Tuning an antibody against a biotin attachment protein

The target was a biotin attachment protein from Burkholderiales, possibly a single domain of it. The binder, an antibody Fv, was modelled against an exposed methionine-lysine-methionine stretch and the neighbouring strands and loops.

Target sequence: MKSICAIVSGRVIQCLRLEGDQVQPGDEVLKIESMKMEIPVETEISGCIAKWLVKEGDDVQEGQVVAELS

Starting design: VH: QVQLQQSGPDVVRPGVSVKISCKGSGYDFTRSAIHWVKQSHAKSLEWIGVIFIFPNLTKYNQKFKGKAAITVDKSSSTAYLELARLTSEDSAIYYCASIDSQHDSEYWGQGTSVTVSS VL: DIVLTQSPATLSVTPGDSVSLSCRASQTVYDKLHWYQQKSHESPRLLIKYATTLQSGIPSRFSGSGSGTDFTLSINSVETEDFGMYFCQQFGSVPNTFGAGTKLELK

Predicted complex (target, then binder):
Amino acid sequence: MKSICAIVSGRVIQCLRLEGDQVQPGDEVLKIESMKMEIPVETEISGCIAKWLVKEGDDVQEGQVVAELS
Amino acid sequence: QVQLQQSGPDVVRPGVSVKISCKGSGYDFTRSAIHWVKQSHAKSLEWIGVIFIFPNLTKYNQKFKGKAAITVDKSSSTAYLELARLTSEDSAIYYCASIDSQHDSEYWGQGTSVTVSS
Amino acid sequence: DIVLTQSPATLSVTPGDSVSLSCRASQTVYDKLHWYQQKSHESPRLLIKYATTLQSGIPSRFSGSGSGTDFTLSINSVETEDFGMYFCQQFGSVPNTFGAGTKLELK
């Protein structure tokens, strides 16, 4: 599956990449605030950010797909 | 009714360890995070770290790595803070604070006093 | 670490006065700042979450404003039960940090 998911519920602080960006495993792509903690979301796979499904300020749920990769 | 009940005060000698408990009730403990806070005196509050009960994720203030260990027993809805190799600088009141993600609510335990005396 | 500077350190007032307490961060913490009250021998009590949102059960005479680096807690018409310590806490950058507090006391 070529997608990136939130590992915890929270609110998006910042999308760190743009659509079209190449990413490698371990790259931080999103910052979430969850229960008073800043949590970086990293990709586990390489690919191109094809589509953001969330934006800064959005609430997200644990396991929610936040980005699609190509 | 939400409650966080902490273990009672400890008076200990330097060099030993202490383990503080924080038992949550009245909410879904598994969908919460437990923060630990040290208060050395009236104007000194320090964040020690947090445990997200699910997915069992722990984060520490770098200042407390090697000093503090945060754990949880999900079956008893109890979080623990263990402090190692105590010195007089560890004498403080230690609080747990729970954040319930379902209600976006924050609850504090009553505090646990730790006194390290020679 | 982000330093939160609270001012004034002590604020002496008479019940009925309106006051403002300042919390300034050394770099942006976005809206990730809470305000707490702590009375002697008690746990901190959450008053304002995310800089501006009044916590359930807190009297409406409390309000919060600001974002980024400059935050204010306001108390409209102080009551005798309001005396105590007030802290800000940021959680926009690891590690989470607290200010040193403002003591609100009877004049």

Numbering is sequential along each chain. Binder residues are marked VH or VL, and unmarked residues belong to the target. At the start, VH covered Met35 and Met37, VL met Glu33, and both surrounded Lys36. Every structure and outcome here came from computation, with no assay behind it.

1. The first variant changed VL Phe91 to Val and VL Asn96 to Val. The phenylalanine had rested against Glu33 and Lys36, while the asparagine hydrogen-bonded to the Lys36 backbone. This form was predicted to grip the target far less tightly, so the start remained the working design. No reliable binding arrangement emerged, perhaps because Lys36 lost two supports at once.

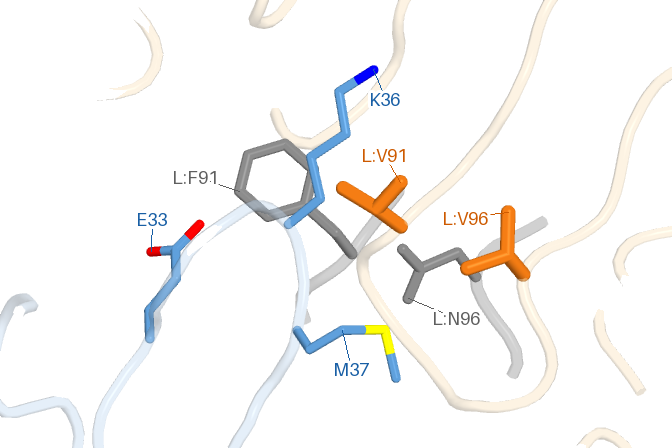
VL Phe91 to Val and VL Asn96 to Val near Glu33, Lys36 and Met37, with old side chains gray, new ones orange and target residues blue. Throughout, dashed lines are the polar contacts of just the one model drawn; the discussion ignores those that don't recur across predictions.

2. VH Ile99 to Val and VH Ser101 to Glu altered CDR-H3, where both residues touched Met35 and the isoleucine also reached Lys36. The pair strengthened predicted binding and joined the working design. Valine kept both contacts, glutamate grazed Ser9 and Met35, and VH Glu106 now lay against Lys36. The fit around the lysine may have improved, though neither substitution can be credited alone.

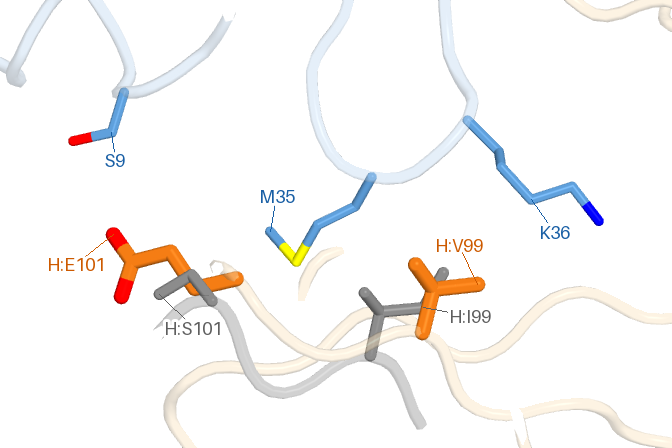
VH Ile99 to Val and VH Ser101 to Glu beside Ser9, Met35 and Lys36.

3. VH Asp104 to Gln replaced a CDR-H3 residue with no lasting target contact. The resulting sequence bound about as tightly in the model and was not kept. Glutamine found no partner either, suggesting that this charge mattered little.

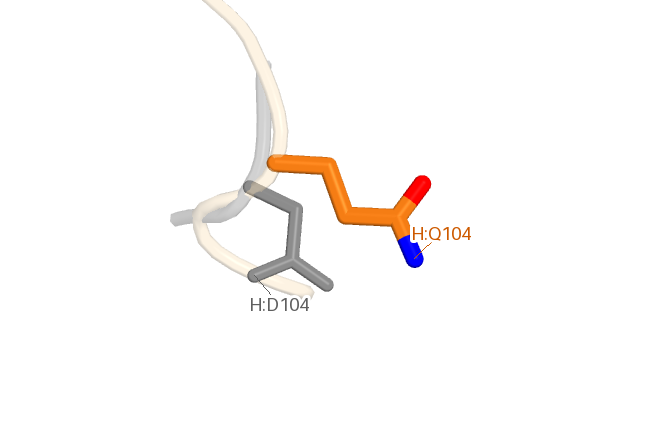
VH Asp104 to Gln, with no target residue near enough to draw.

4. VL Asn96 to Leu changed the CDR-L3 residue that hydrogen-bonded to the Lys36 backbone. The leucine form was predicted to grip less tightly and was dropped. Leucine nestled against Lys36, while VH His35 and VH Glu106 stopped packing there. In this setting, a nonpolar contact apparently could not replace the hydrogen bond.

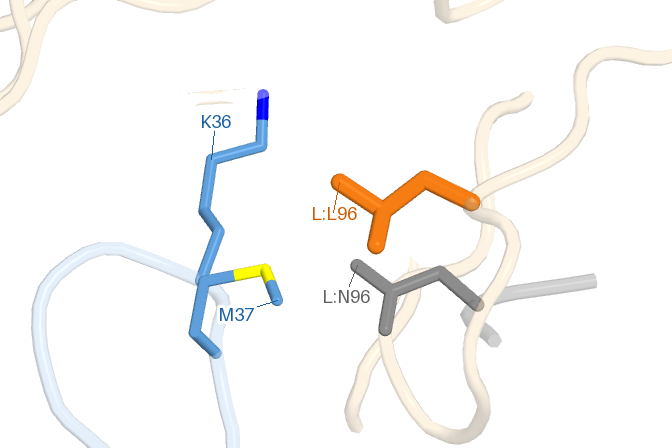
VL Asn96 to Leu beside Lys36 and Met37.

5. VL Asn96 to Ser put a small polar side chain at that same backbone contact. It weakened predicted binding, and asparagine stayed. Serine made no consistent contact, probably being too short to reach.

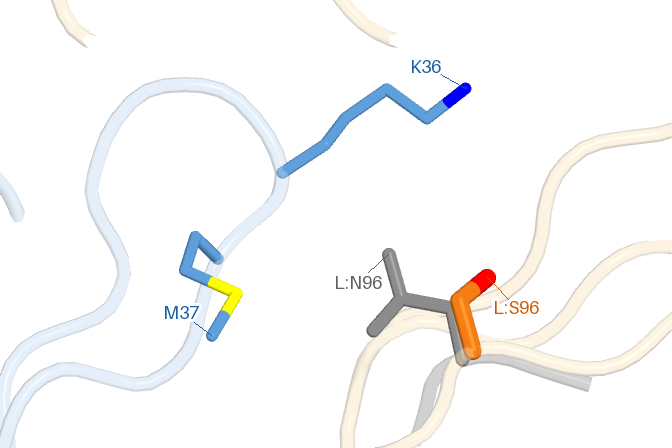
VL Asn96 to Ser beside Lys36 and Met37.

6. Next came VL Tyr30 to Val and VL Gln89 to Ala. The tyrosine had touched Ile13 and hydrogen-bonded to Gln14, and the glutamine had hydrogen-bonded to Lys36. This sequence was predicted to bind much more loosely and was discarded. The complex could not be modelled with confidence. Neither new side chain can hydrogen-bond, but their effects could not be separated.

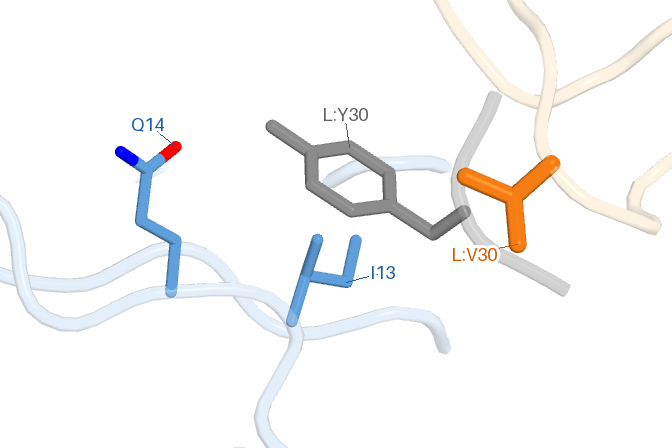
VL Tyr30 to Val near Ile13 and Gln14.

7. VL Lys32 to Arg altered a CDR-L1 residue that formed a salt bridge with Glu33 and sat near the similarly charged Arg11. The arginine form had about the same predicted grip and was not adopted. It preserved the salt bridge and packing on Glu33, so the two cations seemed interchangeable.

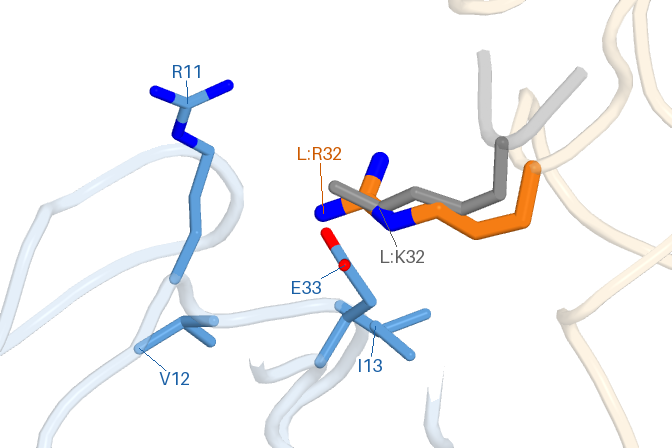
VL Lys32 to Arg among Arg11, Val12, Ile13 and Glu33.

8. VH Phe52 to Val shrank a CDR-H2 residue lying across Ser34, Met35, Met37 and Ile39. It strengthened predicted binding and entered the working design. Valine lost Ser34 but kept the hydrophobic partners. VH Phe54 and VH Pro55 now reached Ile7, and VH Arg31 formed a salt bridge with Glu62. The bulky ring had probably held these loops away from the target.

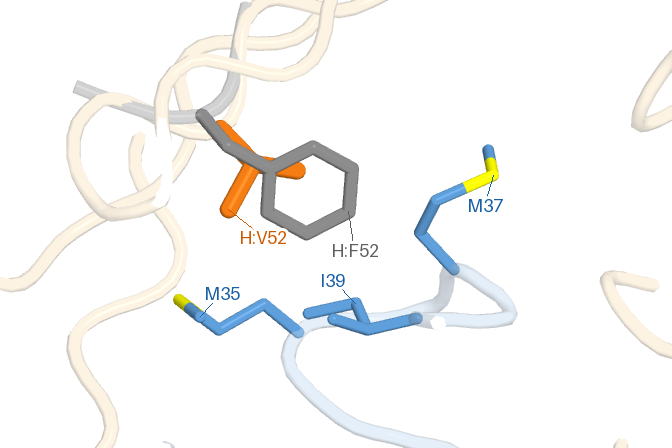
VH Phe52 to Val beside Met35, Met37 and Ile39, with the old binder overlaid on the new pose.

9. VH Phe54 to Asp and VL Phe91 to Trp replaced rings that rested on Ile7 and on Glu33 and Lys36, respectively. The sequence bound far more loosely in the prediction and was set aside. Aspartate only brushed Val8, tryptophan kept the old contacts, and VH Pro55 left Ile39. Charge beside a hydrophobic patch, crowding near Lys36, or both could have been responsible.

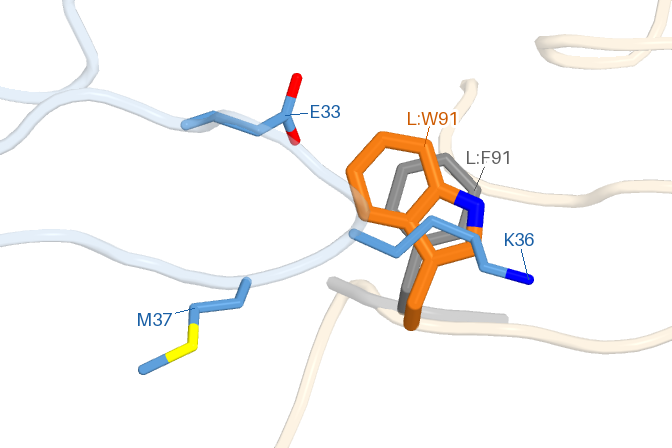
VL Phe91 to Trp beside Glu33, Lys36 and Met37.

10. VH Arg31 to Gly and VH Phe54 to Asp changed the partners of Glu62 and Ile7. This form was predicted to grip less tightly and went no further. Glycine scarcely touched Met35, and aspartate had no stable contact. The binder shifted, with CDR-H2 losing Ile7 and Ile39 as VL Tyr30 met Ile13 and Gln14. The original residues had likely helped anchor the VH edge.

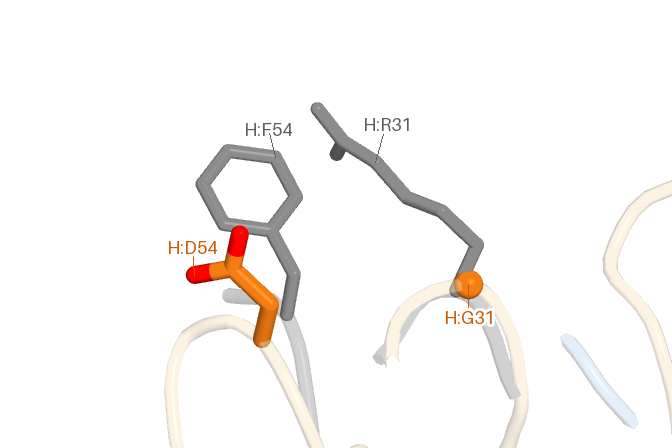
VH Arg31 to Gly and VH Phe54 to Asp, with the old binder overlaid on the new pose and no target residue close enough to draw.

11. VH Val99 to Leu enlarged a side chain resting on Met35. It left predicted binding essentially unchanged, so valine stayed. Leucine also reached Lys36, but VH Val50 lost Met37 and VH Val52 lost Met35, so gains and losses may have cancelled.

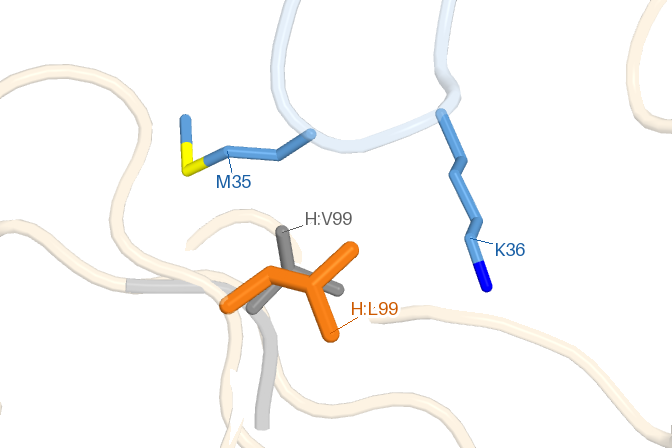
VH Val99 to Leu beside Met35 and Lys36.

12. VH Glu106 to Phe replaced the CDR-H3 residue that formed a salt bridge with Lys36. The sequence was predicted to bind much more loosely and was rejected. The ring lay against the lysine but offered no countercharge, and CDR-H2 lost contacts with Ile7, Met37 and Ile39. This lone substitution suggested that the enclosed lysine needed an acidic partner.

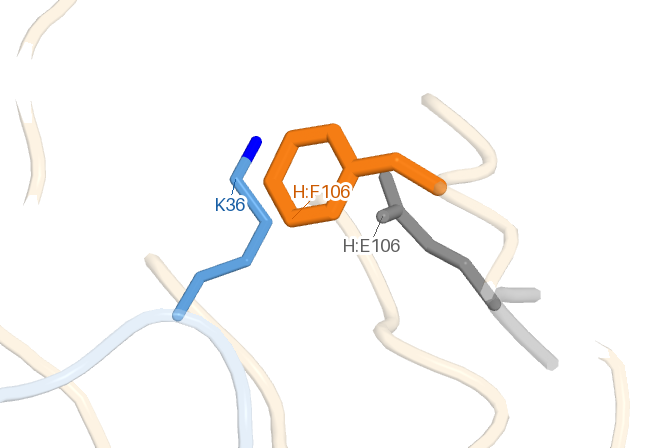
VH Glu106 to Phe beside Lys36.

13. This variant combined VH Val52 to Asp, VH Val99 to Ile and VL Lys32 to Leu. VH Val52 had touched Met35, Met37 and Ile39, VH Val99 had touched Met35, and VL Lys32 now merely packed against Glu33. The predicted grip was weaker, and none was kept. Isoleucine added Lys36 and leucine added Ile13, but aspartate held only Met37, and the Ile7 and Glu62 contacts disappeared. A charge among hydrophobic residues was a plausible cause, though it was not tested alone.

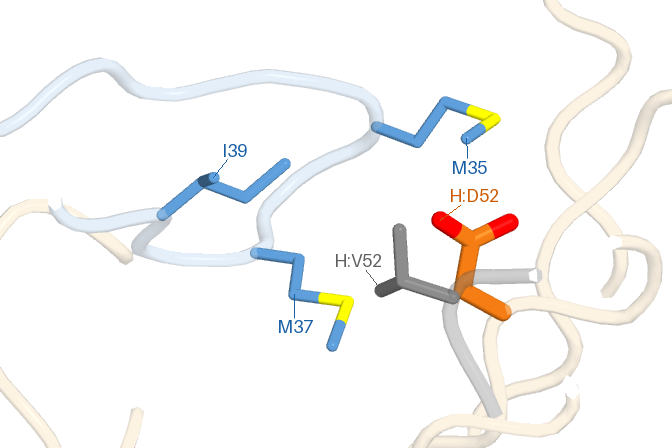
VH Val52 to Asp beside Met35, Met37 and Ile39.

14. VH Pro55 to Thr and VL Phe91 to Leu changed residues lying on Ile7 and Ile39 and on Glu33 and Lys36, respectively. Together they greatly weakened predicted binding and were dropped. Threonine made no lasting contact, and leucine retained only Lys36. Thinner packing at either site might explain the loss.

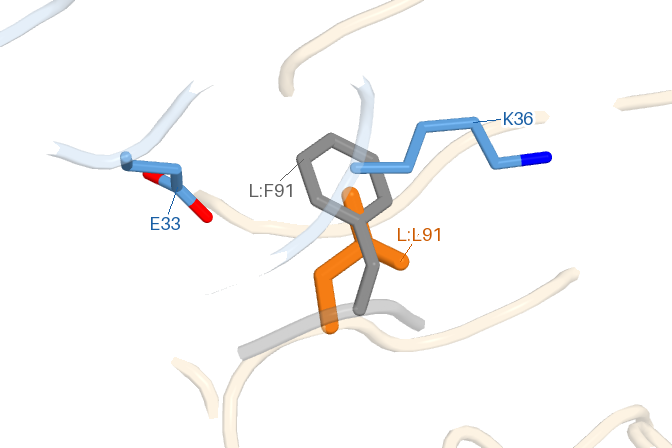
VL Phe91 to Leu beside Glu33 and Lys36.

15. VH Glu101 to Arg came with VL Asp31 to Glu and VL Lys32 to His. The old residues had, in order, grazed Ser9, Ser34 and Met35, formed a salt bridge with Arg11, and touched Glu33. The sequence bound more loosely in the model and was not retained. Both VL contacts survived, arginine additionally skimmed Gly10 and Arg11, and VH Phe54 moved from Ile7 to Val8. Repulsion from Arg11 was possible, but the contacts gave no clear explanation.

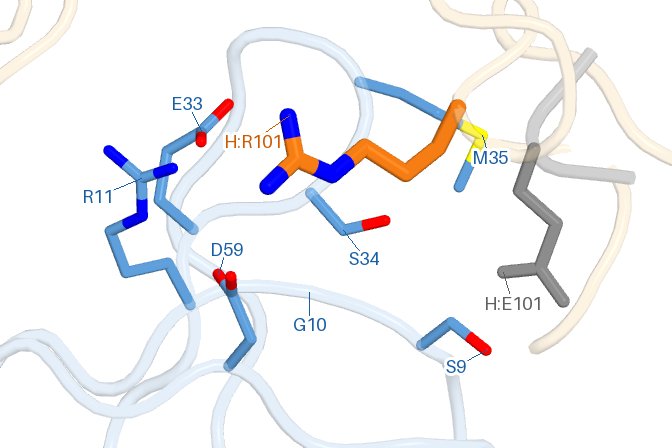
VH Glu101 to Arg near Ser9, Arg11, Ser34 and Met35.

16. VL Lys32 to Phe, VL Gly92 to Ala and VL Asn96 to Leu were made together. The lysine had touched Glu33, the glycine had no regular partner, and the asparagine by now only brushed Lys36. This form was predicted to grip more tightly and became the working design. Phenylalanine lay on Glu33, alanine stayed out of contact, and leucine grazed Lys36 and Met37. VH Arg31 gained a hydrogen bond to the Ile7 backbone, and VH Glu101 settled against Val8 and Met35. Leucine may have been tolerated here, unlike in variant 4, because the asparagine's hydrogen bond was already gone. No single substitution could claim the gain.

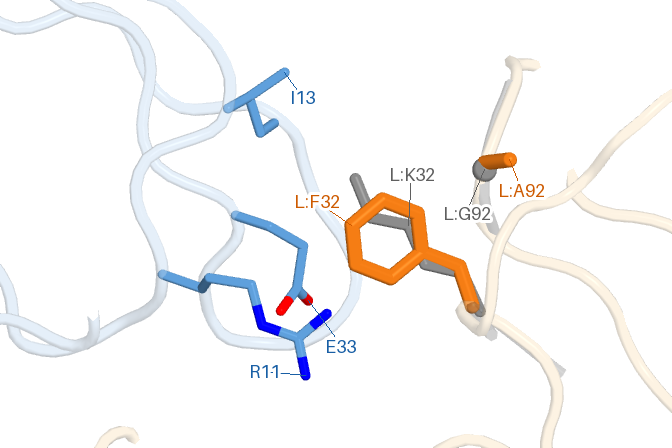
VL Lys32 to Phe and VL Gly92 to Ala near Arg11, Ile13 and Glu33.

Variant 16 was the best overall, with a confidently modelled interface and far stronger predicted binding than the start. It carried VH Phe52 to Val, VH Ile99 to Val, VH Ser101 to Glu, VL Lys32 to Phe, VL Gly92 to Ala and VL Asn96 to Leu.

Final design: VH: QVQLQQSGPDVVRPGVSVKISCKGSGYDFTRSAIHWVKQSHAKSLEWIGVIVIFPNLTKYNQKFKGKAAITVDKSSSTAYLELARLTSEDSAIYYCASVDEQHDSEYWGQGTSVTVSS VL: DIVLTQSPATLSVTPGDSVSLSCRASQTVYDFLHWYQQKSHESPRLLIKYATTLQSGIPSRFSGSGSGTDFTLSINSVETEDFGMYFCQQFASVPLTFGAGTKLELK

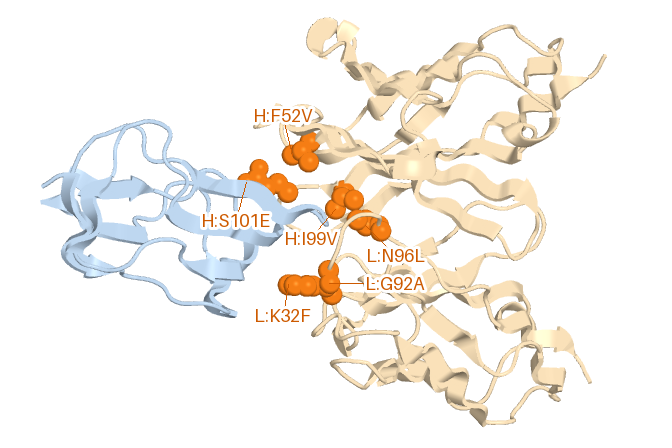
The final complex, with the target pale blue, the binder pale orange and side chains that differ from the start as orange spheres.

The predictions favored surrounding Lys36 with an acid at VH Glu106, hydrogen-bonding groups at VL Tyr36 and VL Gln89, and a ring at VL Phe91. Every variant replacing that ring fared far worse, though each carried a second substitution. Over Met35 and Met37, they favored modest aliphatic side chains at VH 52 and VH 99, with VH Phe54 and VH Pro55 covering the Ile7 and Ile39 patch. At the edges, the favored design paired VH Arg31 with Glu62, VL Asp31 with Arg11, and VL Tyr50 and VL Phe32 with Glu33. The predictions argued against removing the lysine's countercharge, a bulky ring at VH 52 and, less certainly, aspartate at VH 52 or VH 54.